# Reading a nanobody interface on a MerR family regulator

The target is a MerR family transcriptional regulator from Bacillota, or possibly one domain of it. The site is mostly helical, with exposed leucines set among charged side chains and several glutamates toward the end of the chain.

Target sequence: MRVADDKPVYNISVAADLVGVHPRTLRIYEEAGLVHPTRTPGNTRRYSQADIERLLHVRRLIEEIGVNIAGVRVILRIEERIGVSVEEWLED

Starting nanobody sequence: DVQLVESGGGLVQPGGSLRLSCAASESIFRRSVVAWYRQGPGEQRELVAVIWSDGKAGYADSVKGRFTISRDNAKNMVYLLMSNLRPEDTAVYYCNRLWRSPWGQGTQVTVSS

In silico complex, binder last:
């Protein structure tokens, strides 16, 4: 399903802009286990394109569908195990 | 899956502008997150801009302030207005709904003096 590159390119400010949330929201998502950005040797977060696409999915579940953070975690774990994104069921 | 059709590319001088279009069947955009990607020569496809169903937009740092993504729900279109183009913006541009396949053919943008 994913076609995104996992190279860690984006800092938190750029990632937050792409995802459309405040940077502190991305930190909350990380603390909740919804995303795992890599760290540079200087301990700066770096997000891959795959991370951004995951975060866009997370934001949609929370803000458009109304799933709470605990629910998003369950959905992501189910998606990982069955290899299908619920996004396929949200159109139409 | 419905394939999105990109158009509006072309040859433009540095500093110029182009508007790219992304067309699809009417029903698929009203609930979709749509993104523009680009792939330069010998490069990986990169995410450039995202637009949410409510019109909120996000941009990669390399294009922020120069590119504007927008949507027209009445026409079921998504646009990428590119301004102040640079040779580094030369790429094939693709639109897609996140997590969806297949990719379209894209539209070539070439920025050259």
């Amino acid at each position: 399903m994913r076609v995104a590159d996992d190279k860690p390119v984006y800092n938190i400010s750029v990632a937050a802009d792409l995802v459309g949330v405040h940077p502190r929201t991305l930190r909350i998502y990380e603390e909740a286990g919804l995303v795992h950005p890599t760290r540079t040797p200087g301990n700066t977060r770096r997000y891959s394109q795959a991370d951004i696409e995951r975060l866009l999915h997370v934001r949609r579940l929370i803000e458009e569908i109304g799933v709470n953070i605990a629910g998003v975690r369950v959905i992501l774990r189910i998606e990982e195990r069955i290899g299908v994104s619920v996004e396929e069921w949200l159109e139409d | 899956d419905v394939q999105l059709v990109e158009s509006g590319g072309g040859l433009v001088q540095p500093g110029g502008s182009l508007r790219l279009s992304c067309a699809a069947s009417e029903s698929i955009f009203r609930r979709s997150v749509v993104a523009w990607y680009r792939q330069g020569p010998g490069e990986q496809r990169e995410l450039v801009a995202v637009i949410w169903s409510d019109g909120k937009a996000g941009y990669a740092d390399s294009v922020k302030g120069r590119f504007t993504i927008s949507r027209d729900n009445a026409k079921n279109m998504v646009y990428l207005l590119m301004s102040n183009l640079r040779p580094e913006d030369t790429a094939v541009y693709y639109c897609n709904r996140l997590w969806r396949s297949p990719w379209g053919q894209g539209t070539q943008v070439t920025v050259s003096s």

Residues are numbered sequentially along each chain, not by an antibody scheme. Every complex here is a computed model, and every outcome is a prediction rather than a measurement. Each round makes one or more swaps in the current lead, the best design so far.

## The CDR3 loop

Does Trp99Arg make the nanobody bind better? Yes, predicted binding goes up, and this becomes the current lead. The CDR3 tryptophan lies against the target's Leu56, His57 and Glu87. Arginine gives up Leu56, keeps the others, and adds a salt bridge to Glu79 and a hydrogen bond to Ser85. A long, positive side chain seems well suited to this acidic edge.

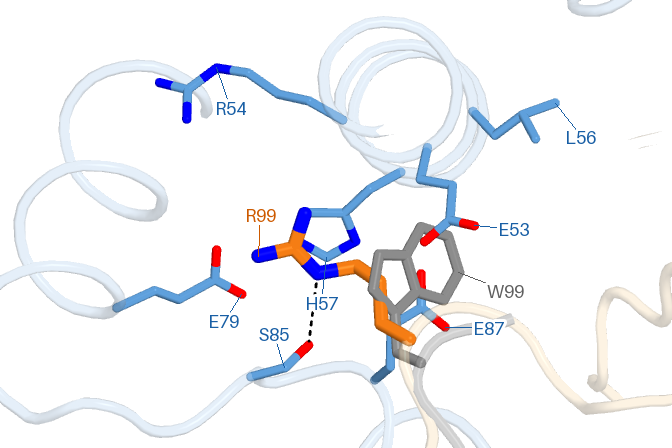
Trp99Arg near the target's His57, Glu79, Ser85 and Glu87, with the old side chain gray, the new one orange and target residues blue. Here and below, any dashes link polar atoms that lie close in one sampled model; some don't hold up in repeat predictions, and the text doesn't count them.

After Arg100His, does the binder attach more firmly? No, it is predicted to attach about as before, so the lead stands. Arginine packs against the target's Glu88 and forms a salt bridge with Glu91. Histidine keeps only a hydrogen bond to Glu91, which suggests that a polar contact can suffice here.

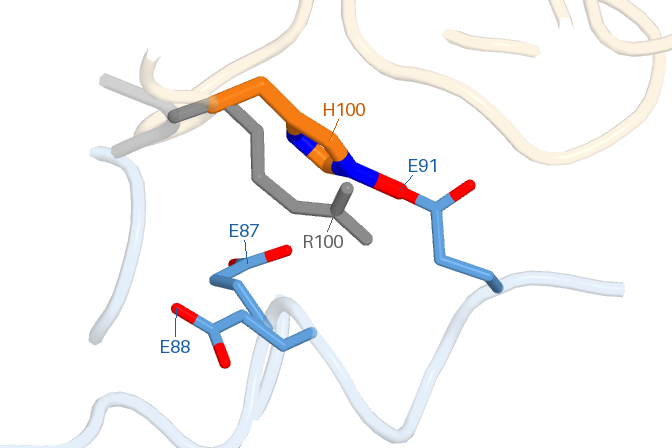
Arg100His with the target's Glu87, Glu88 and Glu91.

If Leu98Phe were the only change, would binding stay the same? No, it is predicted to decrease, and the swap is dropped. Leucine nestles against the target's Leu56, His57 and Glu87. The phenylalanine variant has no reliable modelled pose, perhaps because a rigid ring is too bulky for this spot.

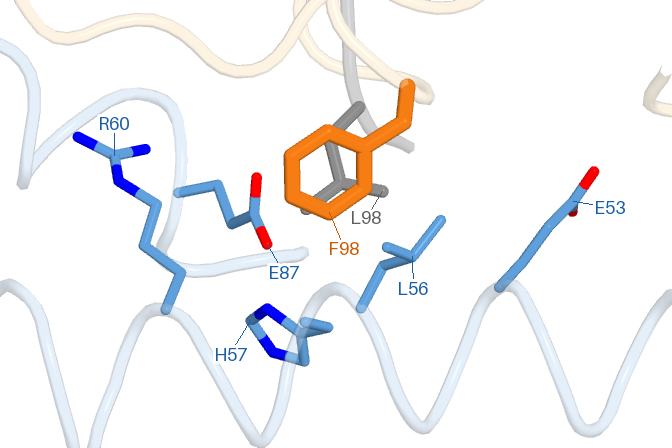
Leu98Phe beside the target's Leu56, His57 and Glu87.

## Across CDR1 and CDR2

Does Ser32Tyr reduce affinity? Yes, predicted affinity falls, and serine stays. This CDR1 residue hydrogen bonds to the target's Glu91. Tyrosine also has a hydroxyl, but holds it much farther out and may not fit. Without a trustworthy pose for the variant, that remains a guess.

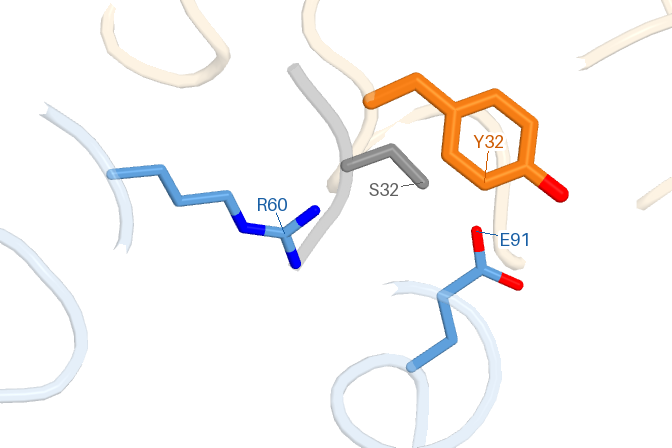
Ser32Tyr with the target's Arg60 and Glu91.

What does Ser53Ala do to the complex? It weakens it in the prediction, so the lead is unchanged. The CDR2 serine hydrogen bonds to the target's Glu64, while alanine makes no lasting contact. Farther away, the binder's Arg100 loses its salt bridge, and Leu98 and Arg99 come off the target's His57. The cost may therefore extend beyond the missing hydroxyl.

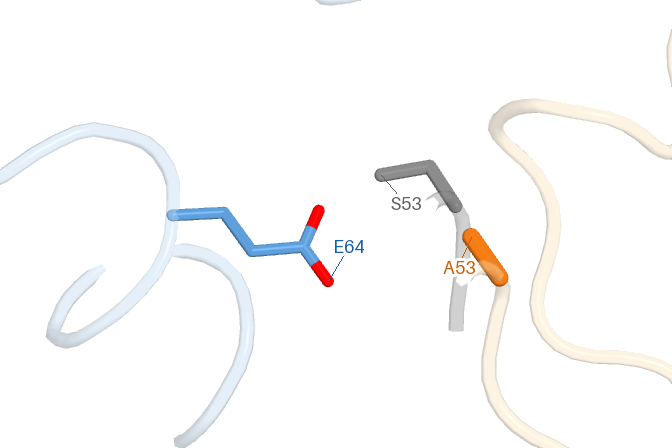
Ser53Ala opposite the target's Glu64.

Suppose Ile28Val/Trp52Phe/Asp54Asn/Arg99Gly go in together: what happens to binding? Predicted binding drops sharply, and the set is discarded. In the lead, Ile28 only grazes the target, Asp54 has no steady contact, and Trp52 covers the target's Leu56, Arg59 and Arg60. Glycine removes the side chain behind Arg99's salt bridge, a plausible cost, but no convincing pose emerges and the blame cannot be assigned.

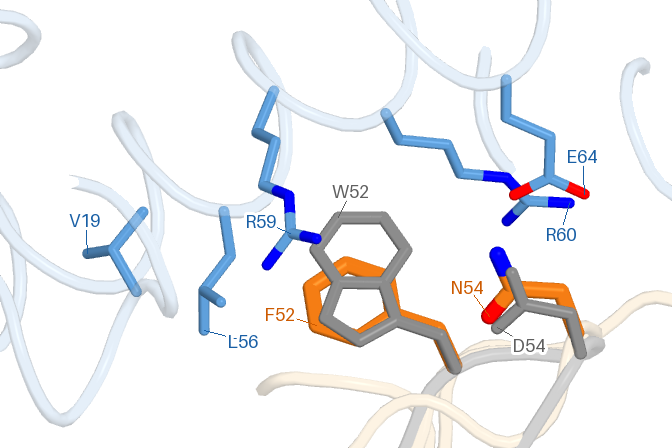
Trp52Phe and Asp54Asn, laid onto the earlier pose, near the target's Leu56, Arg59, Arg60 and Glu64.

Does Tyr59Asp improve binding? No, the variant is predicted to bind far worse and is set aside. This CDR2 tyrosine just brushes the target's Asp17 and Leu18, too little to explain the loss, and the variant has no dependable pose. A negative charge near Asp17 could be unwelcome, or the ring may support the nanobody's own structure.

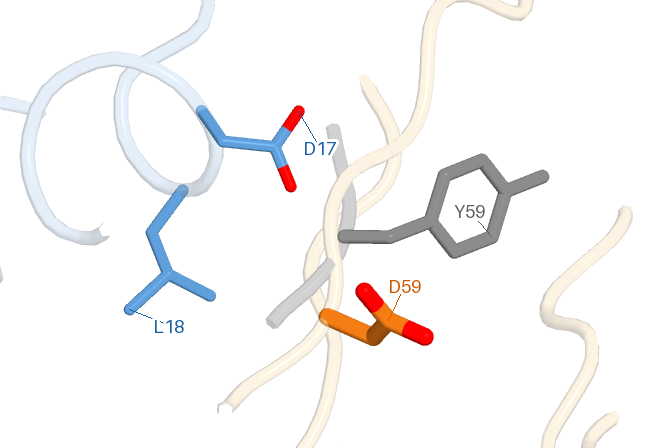
Tyr59Asp next to the target's Asp17 and Leu18.

With Ser53Thr, does the binder hold on better? No, it is predicted to hold less well, and the lead keeps its serine. Threonine preserves the hydrogen bond to the target's Glu64, so that bond alone is not enough. The binder's Arg99 trades the target's Glu79 for Asp5 and Glu53, and both it and Leu98 leave His57. As with alanine, a small CDR2 change seems to unsettle CDR3.

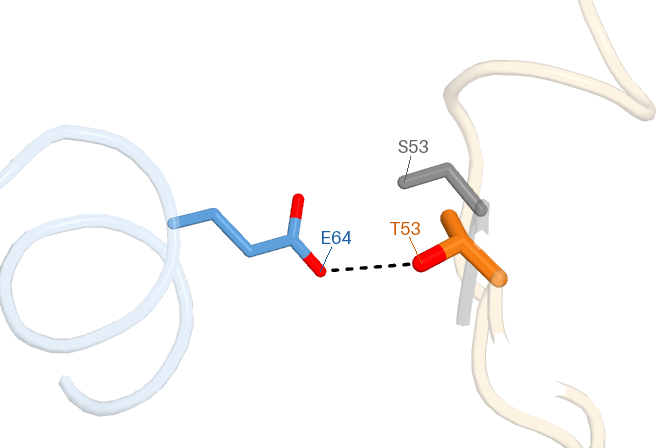
Ser53Thr facing the target's Glu64.

Would binding be unchanged by Ile28Arg/Arg30Met/Val50Asp/Ser53Pro? No, it is predicted to fall steeply, and the lead stays. Ile28 and Arg30 make little or no contact, Ser53 bonds to the target's Glu64, and Val50 rests on its Leu56. Burying aspartate against leucine is usually costly, but with several swaps and no settled pose, it is only a suspect.

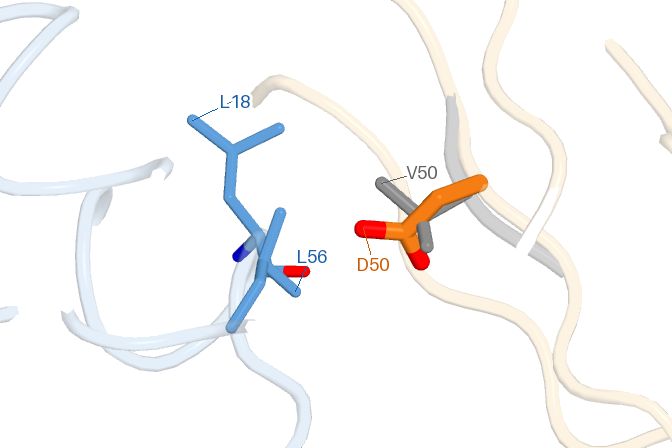
Val50Asp, laid onto the earlier pose, with the target's Leu18 and Leu56.

Does Gly58Ile lower affinity? Yes, by a large predicted margin, so it is not kept. The CDR2 glycine makes only glancing contact with the target's Asp17 and Leu18. The variant cannot be placed with confidence; a greasy side chain that branches close to the backbone may crowd this corner.

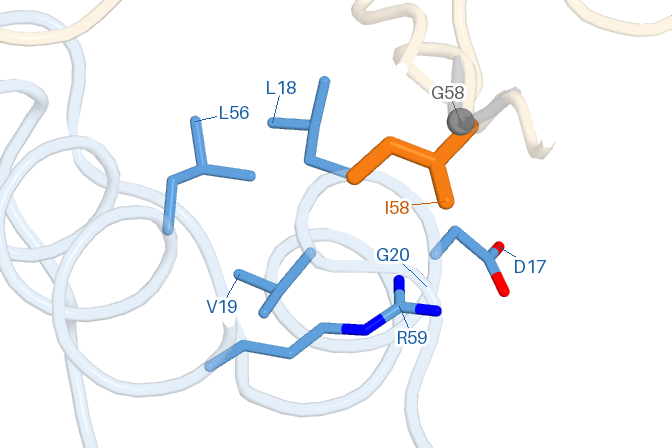
Gly58Ile, laid onto the earlier pose, near the target's Asp17, Leu18, Gly20 and Arg59.

How does Arg31Tyr/Ser32Ile/Tyr59Glu/Arg100Lys affect the complex? It greatly weakens the modelled complex and is left behind. In the lead, the backbone of Arg31 bonds to the target's Arg60, while Ser32 and Arg100 engage its Glu91. Lysine preserves the positive charge, but isoleucine has no hydroxyl and position 59 again turns acidic. No reliable pose helps to separate these effects.

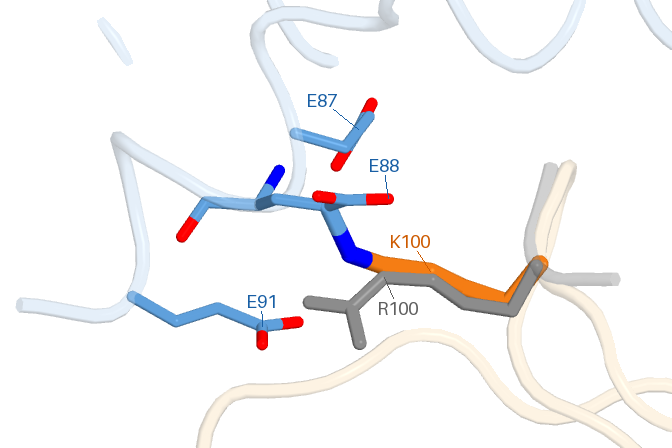
Arg100Lys with the target's Glu87, Glu88 and Glu91.

## Around the target's Leu56 and Arg60

What happens if Trp52Phe is made alone? Predicted binding increases, giving a new lead. Tryptophan packs against the target's Leu56, Arg59 and Arg60; phenylalanine keeps Leu56 and Arg59 and picks up Val19. The smaller ring may sit more comfortably on this nonpolar patch. The same swap was in a discarded set, which shows how a group can hide a useful change.

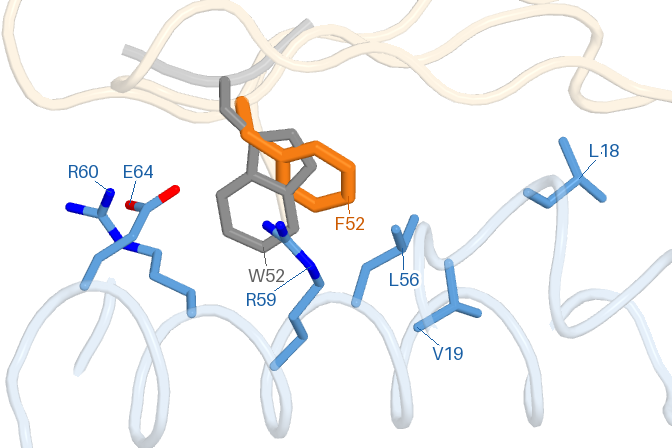
Trp52Phe among the target's Val19, Leu56, Arg59 and Arg60.

Does Val33Ser/Val50Leu/Tyr59Asp/Arg100Gly tighten binding? No, predicted binding is worse, and the lead stands. The nanobody also adopts a different pose. Position 33 leaves the target's Arg60 and skims Trp89, position 50 moves from Leu56 to Ile75, and Gly100 has no steady partner. Asp59 forms a salt bridge with the target's Arg81, but that says little about its fit at the original site.

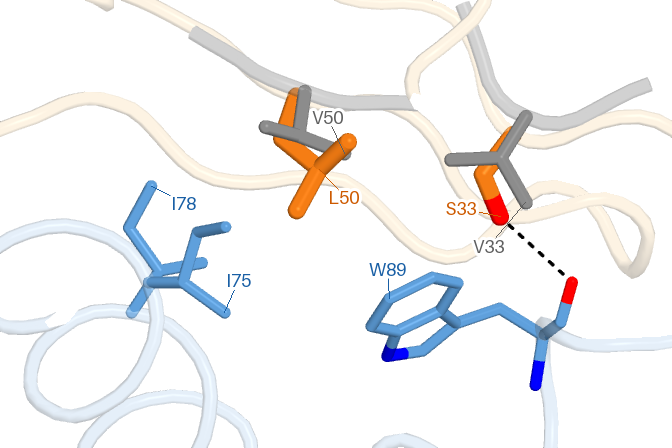
Val50Leu and Val33Ser, with the old binder laid onto the new pose, near the target's Ile75, Ile78 and Trp89.

After Ser53Pro/Asp54Asn/Gly58Asn/Leu98Ile, does the binder attach better? Yes, it is predicted to, and all four swaps enter the current lead. Pro53 gives up the hydrogen bond to the target's Glu64 and packs against Arg60. Asn54 bonds to Glu64 instead, replacing an aspartate that sat close to that like charge. Asn58 touches the target's Gly20 and hydrogen bonds to Arg59, while Ile98 keeps Leu56 and His57 and trades Glu87 for Glu53.

Some hydrogen bonds are lost elsewhere, including those from the framework backbone to the target's Gln49. Turning a likely repulsion into a hydrogen bond is an appealing explanation for the gain, but no swap is isolated, and Pro53 and Asn54 each appeared in a discarded set.

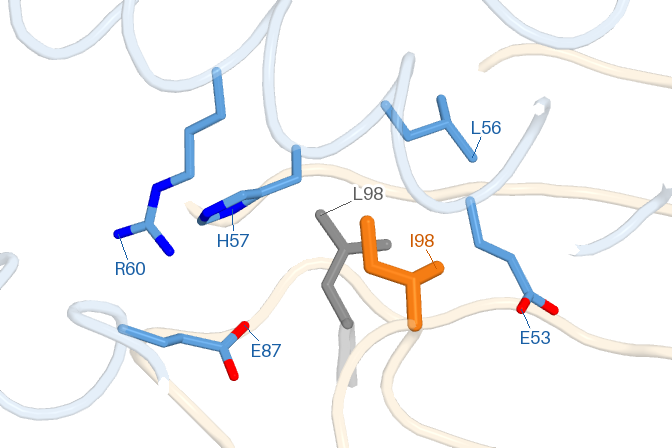
Leu98Ile against the target's Glu53, Leu56 and His57.

If Arg30Tyr/Arg31Leu/Phe52Tyr/Ser101Pro were the only difference, would binding hold steady? No, it is predicted to decrease greatly, and the set is dropped. Arg30 and Ser101 have no steady contacts, but Arg31 now forms a salt bridge with the target's Glu91, which leucine cannot do. Tyrosine also adds a hydroxyl where Phe52 packs on the target's Leu56. Either might hurt, though the pose is too uncertain to tell.

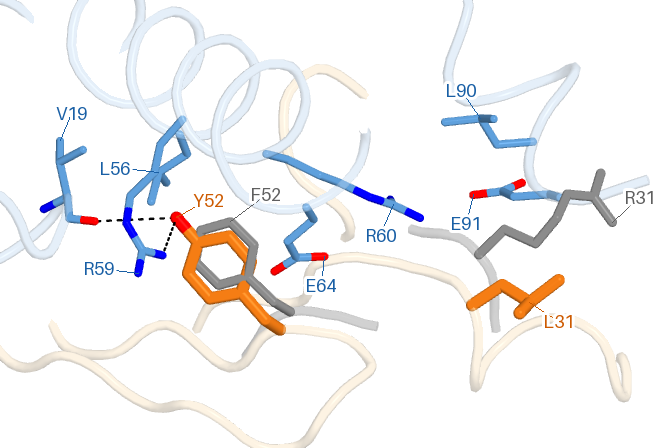
Phe52Tyr and Arg31Leu with the target's Leu56, Arg59, Arg60 and Glu91.

Does Val50Lys cut affinity? Yes, predicted affinity drops a long way, and valine stays. Valine sits against the target's Leu56, and the lysine variant finds no credible pose. A long, charged side chain probably fits this nonpolar contact poorly, in line with the earlier suspicion about aspartate.

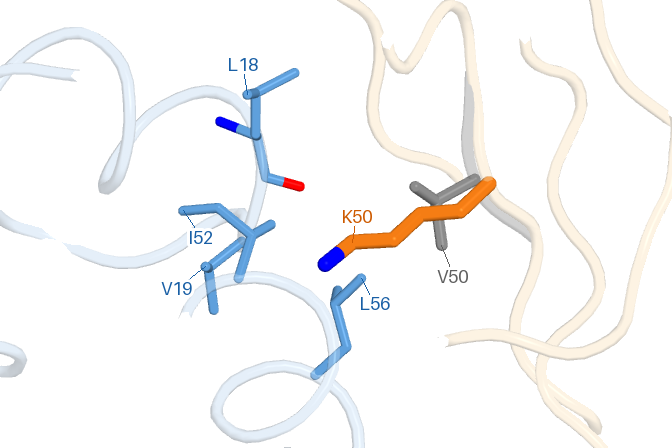
Val50Lys, laid onto the earlier pose, near the target's Leu18, Val19, Ile52 and Leu56.

## The whole interface

The best design carries Trp52Phe/Ser53Pro/Asp54Asn/Gly58Asn/Leu98Ile/Trp99Arg. It is predicted to bind far better than the starting nanobody, with moderate confidence in the modelled interface.

Final sequence: DVQLVESGGGLVQPGGSLRLSCAASESIFRRSVVAWYRQGPGEQRELVAVIFPNGKANYADSVKGRFTISRDNAKNMVYLLMSNLRPEDTAVYYCNRIRRSPWGQGTQVTVSS

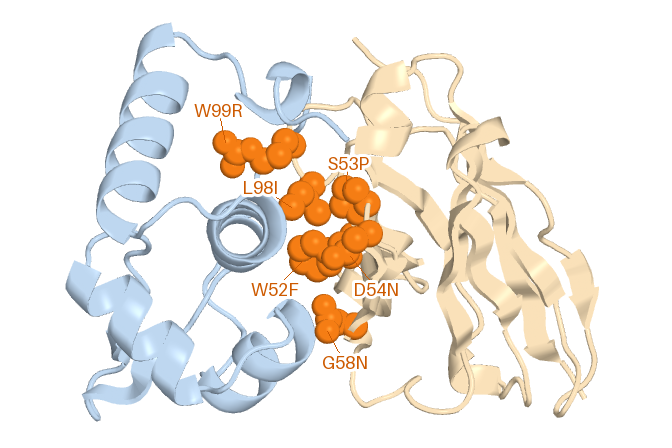
The final complex, with the target pale blue, the binder pale orange and the side chains that differ from the start as orange spheres.

The predictions favor a nonpolar core over the target's Leu56, built from the binder's Val50, Phe52 and Ile98, with Val33 and Pro53 against the target's Arg60. Size seems to matter: phenylalanine does better than tryptophan at 52, but worse than leucine at 98.

Around that core, they favor positive side chains facing the target's glutamates: Arg99 with Glu79, Arg97 with Glu87 and Arg31 with Glu91. Binder position 100 tolerates histidine. Neutral hydrogen bonders fill out the rim, with Ser32 meeting the target's Glu87, Tyr37 its Glu53, Asn54 its Glu64 and Asn58 its Arg59. The asparagines, Pro53 and Ile98 are supported only as a group.

On the binder, the predictions argue against charge at 50, tyrosine at 32, alanine or threonine in place of Ser53, isoleucine at 58 and an acid at 59. Those last two positions hardly touch the target before the swaps, so a light contact does not mean a residue is free to change.